Designing a minibinder against Liprin-alpha-3-like

Our target is rodent Liprin-alpha-3-like, possibly a single domain of it: MTVVKRQAQSPGGVSSEVEVLKALKSLFEHHKALDEKVRERLRMALERVAVLEEELELSNQETLNLRDQLSRRRSGLEEQGKDGDGQTLANGLGPGGDSNRRTAELEEALERQRAEVCQLRERLAVLCRQMSQLEEELGTAHRELGKAEEANSKLQRDLKEVRLEPLEGCP

We start from this 67-residue minibinder: NALLVARRQLRGFQRIRSKARQLRRSARRSGASRRFLREIEELIEEVEEPIEIAREDVEYYEALENS

Every structure and binding effect we discuss comes from prediction, and none has been measured.

We begin with two swaps in the binder, A20N and E39A. The predicted binding call is a large loss. In helix 2, E39 gives up its salt bridge with target K25, and the alanine rests against target L21. In helix 1, position 20 loses its light touch on target L24, and the whole binder shifts. The missing charge pair is a plausible cause, though either swap could matter. The starting design remains our parent sequence.

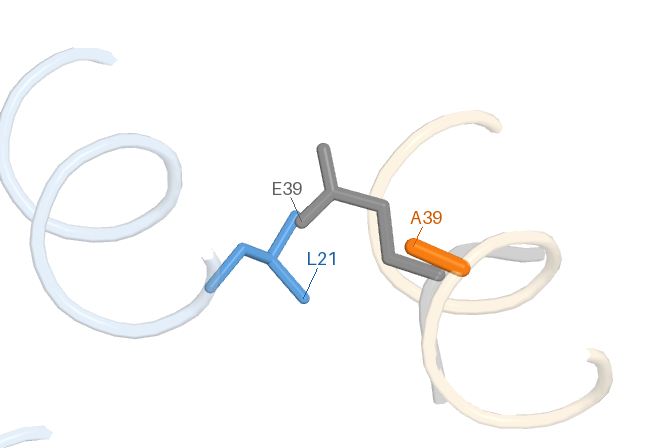
E39A beside target L21, with the old binder overlaid on the new pose, the old side chain gray, the new one orange and the target's residues blue. The close-ups each come from a single predicted structure, whose polar contacts are dashed; some don't hold up in repeat predictions, and the text doesn't count them.

For the variant with Q22E and E46A, computed affinity holds steady. Binder E22 forms a salt bridge with target K160, while A46 still meets target F28 and removes a negative charge near target E29. Both sound helpful, but binder I53 leaves target R39, perhaps offsetting them. We keep neither swap.

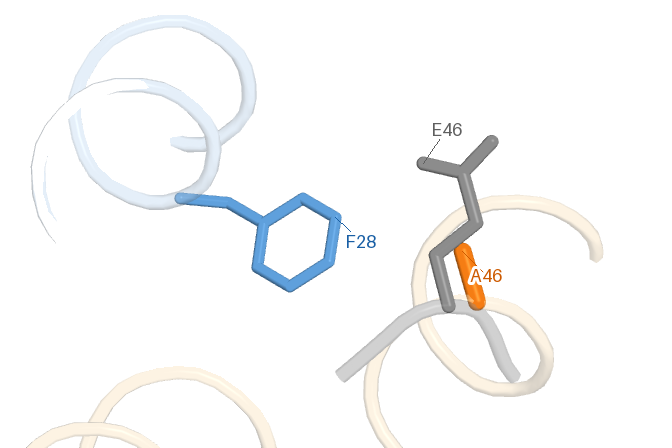
E46A beside target F28.

Computationally, the binder carrying Q22T, S33M and E46V binds far less favorably than the parent sequence. It cannot be placed reliably on the target. Of the old residues, only E46 made substantial contact, with target F28, and that position has just tolerated alanine. The contacts leave this loss unexplained.

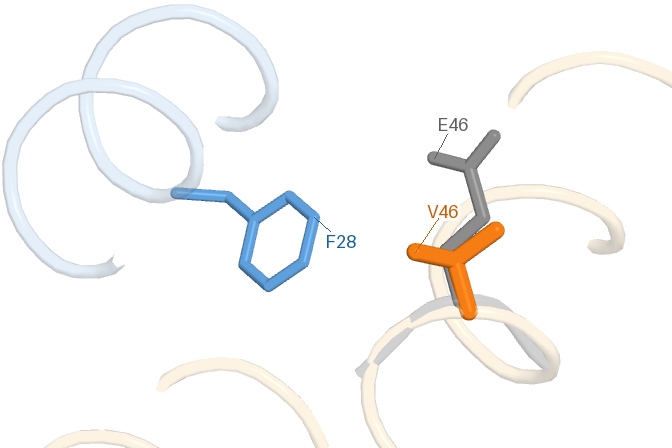
E46V near target F28, with the variant overlaid on the parent's pose.

With N1Y, G31Y and I53Y included, the binder is expected to underperform the parent sequence. Position 1 trades a backbone hydrogen bond to target E135 for contact with target M131, and Y31 finds no lasting partner. Y53 only grazes target R39, where isoleucine sat snugly, and binder D57 and Y60 lose their interactions with target R43. That end of helix 2 may have loosened.

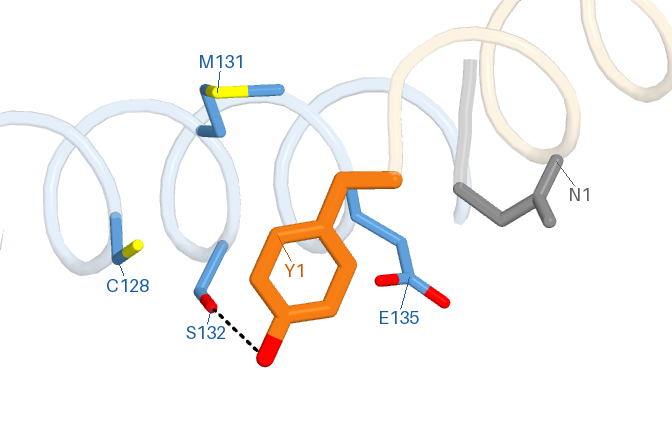
N1Y among target C128, M131, S132 and E135.

For Q9L, A27H and L43E, the modelled call is a heavy loss, with no dependable placement. Binder Q9 had hydrogen bonds with target D35 and H142, which a leucine side chain cannot make. L43 lay against target L24 and F28, an oily setting that probably suits glutamate poorly. A27 only brushed target E17.

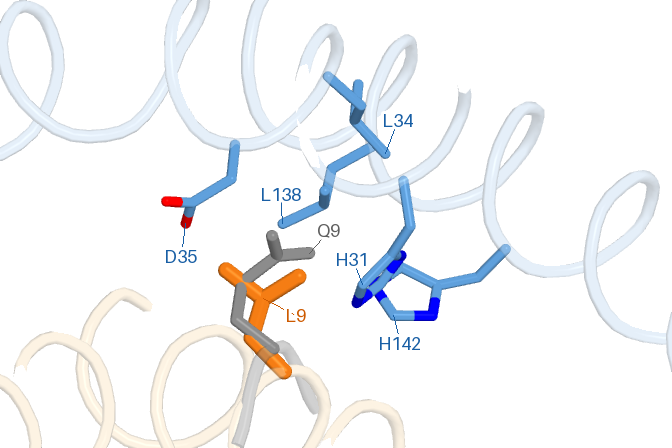
Q9L near target H31, D35 and H142, with the variant overlaid on the parent's pose.

For the variant with R29I and E46L, predicted affinity stays level. The swaps remove like charges near target R163 and E29, and binder L46 keeps the contact with target F28. Those repulsions apparently cost little, and the parent sequence stands.

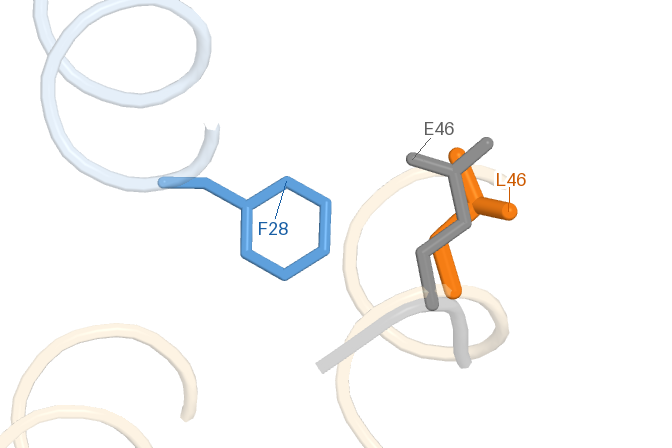
E46L beside target F28.

Computationally, the binder carrying R8M, G31A and S33Y binds much less favorably, and its position is uncertain. Binder R8 had leaned on target H142, while G31 and S33 sat in the loop between the helices without steady target partners. Changing them might disturb the turn, but that is conjecture.

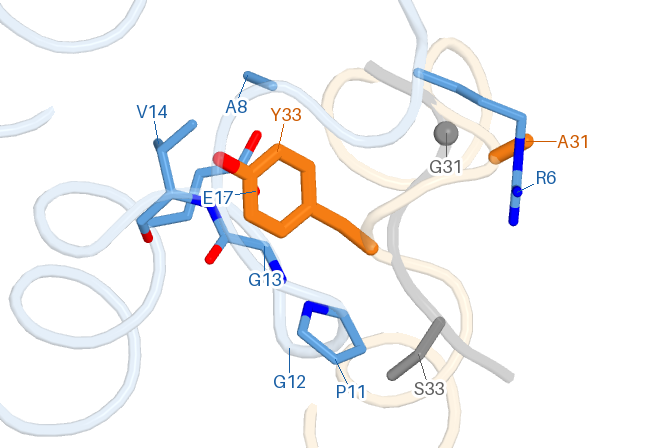
S33Y and G31A near target P11, V14 and E17, with the variant overlaid on the parent's pose.

With R11E, K19M and S30R included, the binder is predicted to outbind the parent sequence. Position 19 gives up hydrogen bonds to target S153 and Q156, and the flexible, nonpolar methionine settles against target L24, A148 and E149. Binder R30 replaces a hydrogen bond to target E17 with a salt bridge and reaches target L159. E11 only skims target H142. Better packing and the new charge pair may both contribute, and all three swaps enter the parent sequence.

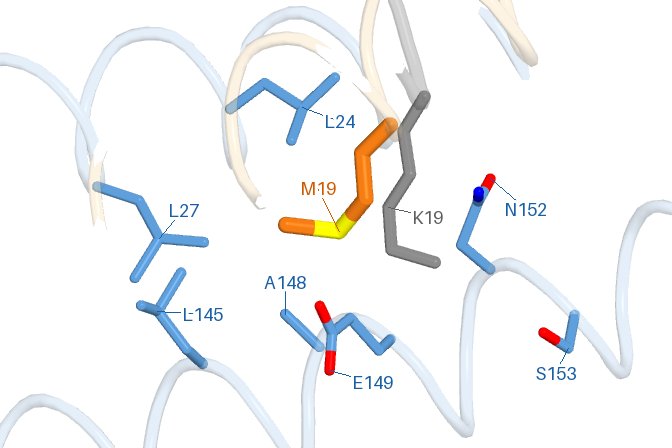
K19M among target L24, A148, E149 and S153.

The next trial brings A27D, L43I and E46S, and the computed call is no change. Binder I43 adds target K25 to its contacts with target L24 and F28, and S46 stays against that same ring. But D27 puts a negative charge beside target E17, possibly cancelling a benefit. None is carried forward.

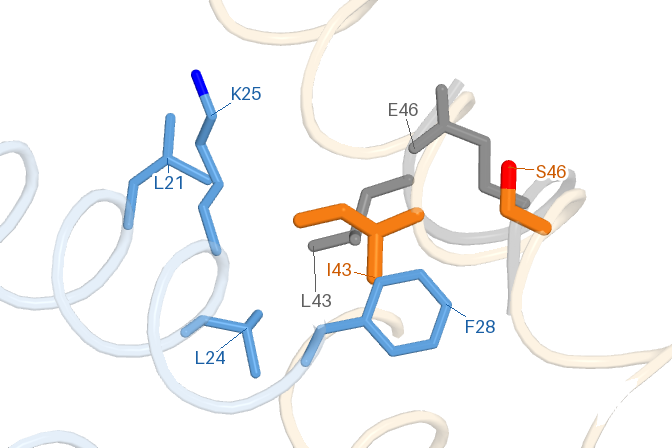
L43I and E46S near target L21, L24, K25 and F28.

For the variant with M19D and L23K, modelled affinity declines steeply. Binder D19 retains target L24 but loses A148 and E149. Binder K23 leaves target E17 and L21, lying against V20 and Q156. Both swaps put charge where nonpolar side chains fitted, which probably carries a cost in shedding water.

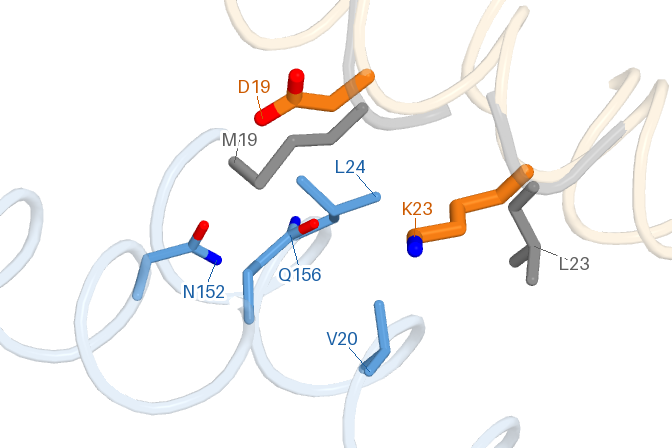
M19D and L23K near target V20, L24, N152 and Q156, with the old binder overlaid on the new pose.

Computationally, the binder carrying F13V and L43I binds more favorably than the parent sequence. F13 had touched target F28, H31, K32 and D35, while the smaller valine scarcely reaches D35. I43 again spans target L24, K25 and F28, and binder E39, P50 and D57 gain packing against target L21, K32 and R39, respectively. Perhaps removing the bulky ring lets helix 2 seat better, though neither swap is tested alone. Both join the parent sequence.

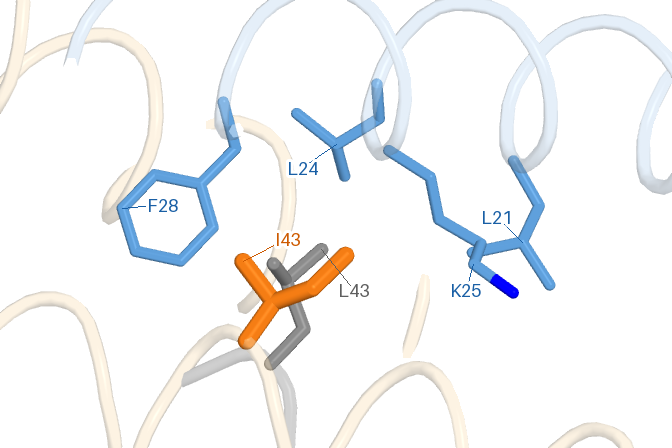
L43I among target L21, L24, K25 and F28.

With A2I and R29W included, the binder is expected to fall far behind the parent sequence. A2 lightly touched target L42 and L46, and R29 lay near target R163, but neither replacement finds a stable partner. The binder shifts, and its R15 and M19 lose packing against target E149 and N152. The added bulk may be hard to accommodate.

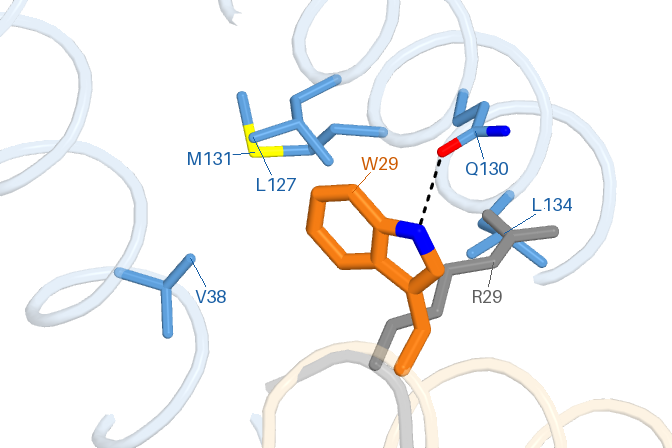
R29W with target V38, L127, Q130, M131 and L134, with the old binder overlaid on the new pose.

For A2L, I53V and Y61R, the predicted call is a large loss. V53 and R61 preserve contacts with target R39 and L46, but L2 now meets target M131, and nearby binder V5 leaves target L42. Again a larger residue at position 2 accompanies a loss, suggesting limited room there.

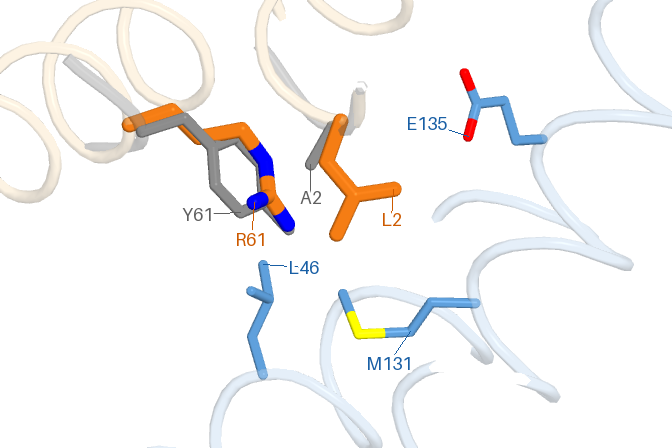
A2L and Y61R near target L46, M131 and E135, with the old binder overlaid on the new pose.

For the variant with E39M and Y61V, computed affinity drops sharply. Methionine still rests on target L21 but cannot form the salt bridge with target K25, and the short valine hardly reaches target L46. Both trials that remove binder E39 fare badly, which points to its charge without isolating it.

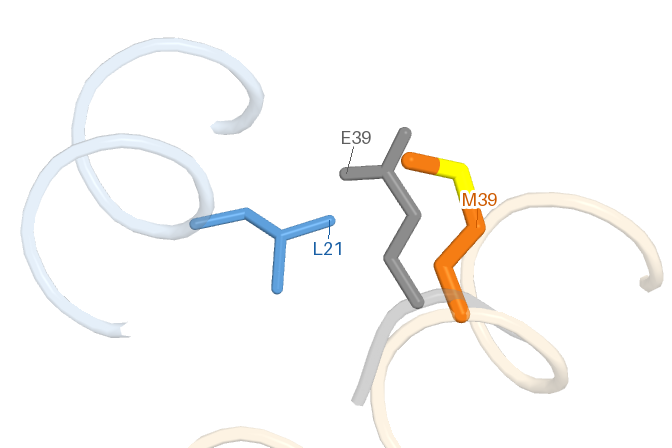
E39M beside target L21, with the old binder overlaid on the new pose.

Computationally, the binder carrying R29A and V47P binds less favorably than the parent sequence. A29 removes the like charge near target R163, and P47 still touches target F28. However, binder I43, P50 and D57 lose packing against target F28, K32 and R39. Proline lacks a backbone hydrogen bond donor and may distort helix 2.

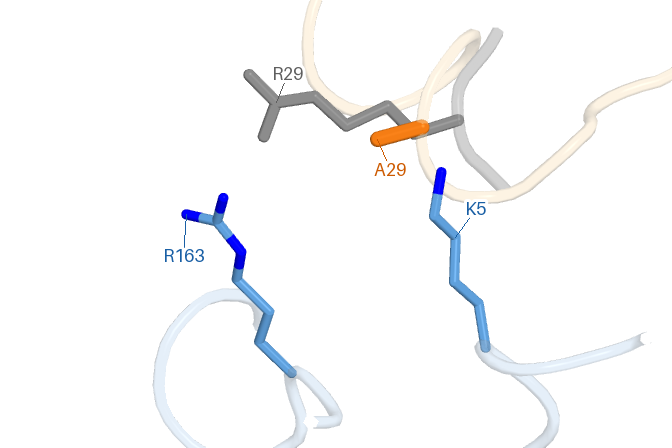
R29A near target K5 and R163.

With N1G, Q9A and S26L included, the binder is predicted to trail the parent sequence badly, with no reliable placement. N1 only grazed target E135, but Q9 was hydrogen bonded to the backbone of target D35, and S26 to target Q156. Neither alanine nor leucine can supply those side-chain bonds, a plausible reason for the loss.

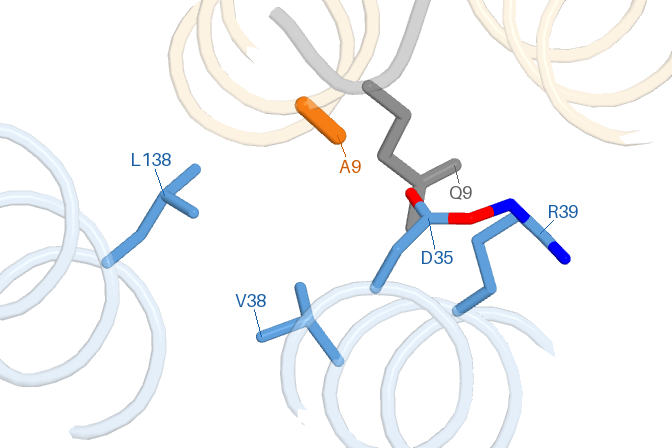
Q9A near target D35, V38, R39 and L138.

Our best design therefore carries R11E, F13V, K19M, S30R and L43I, and is predicted to bind far better than the start: NALLVARRQLEGVQRIRSMARQLRRSARRRGASRRFLREIEEIIEEVEEPIEIAREDVEYYEALENS

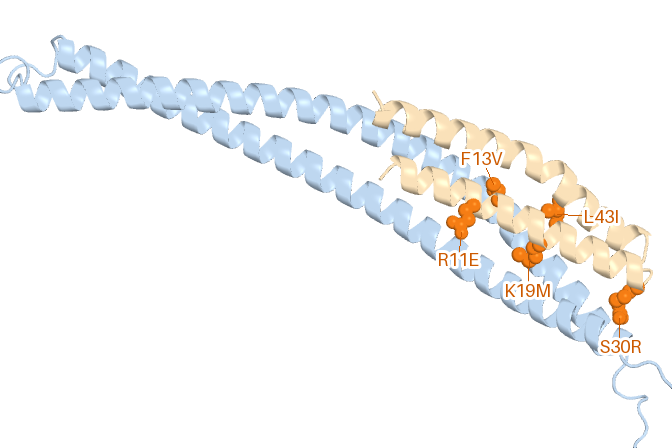
The final complex, with the target pale blue, the binder pale orange and the side chains that differ from the start as orange spheres.

So what does this target want? The predictions favor a nonpolar core, with binder I16, M19, L23, F36, I40, I43 and V47 covering the stretch around target L21, L24 and F28. They favor the smaller valine at 13 together with isoleucine at 43. Farther along, binder V5, I53 and Y61 rest against target L42, R39 and L46.

Around that core, they favor complementary charges: binder R15 with target E149, R30 with target E17, E39 with target K25, and D57 with target R39. Hydrogen-bonding side chains at binder positions 9 and 26 look worth keeping, while relieving like charges at 29 and 46 brings no evident gain. Because the swaps always come in groups, our cautions are inferences: avoid charge at 19, 23 and 43, extra bulk at 2 or in the connecting loop, and proline at 47.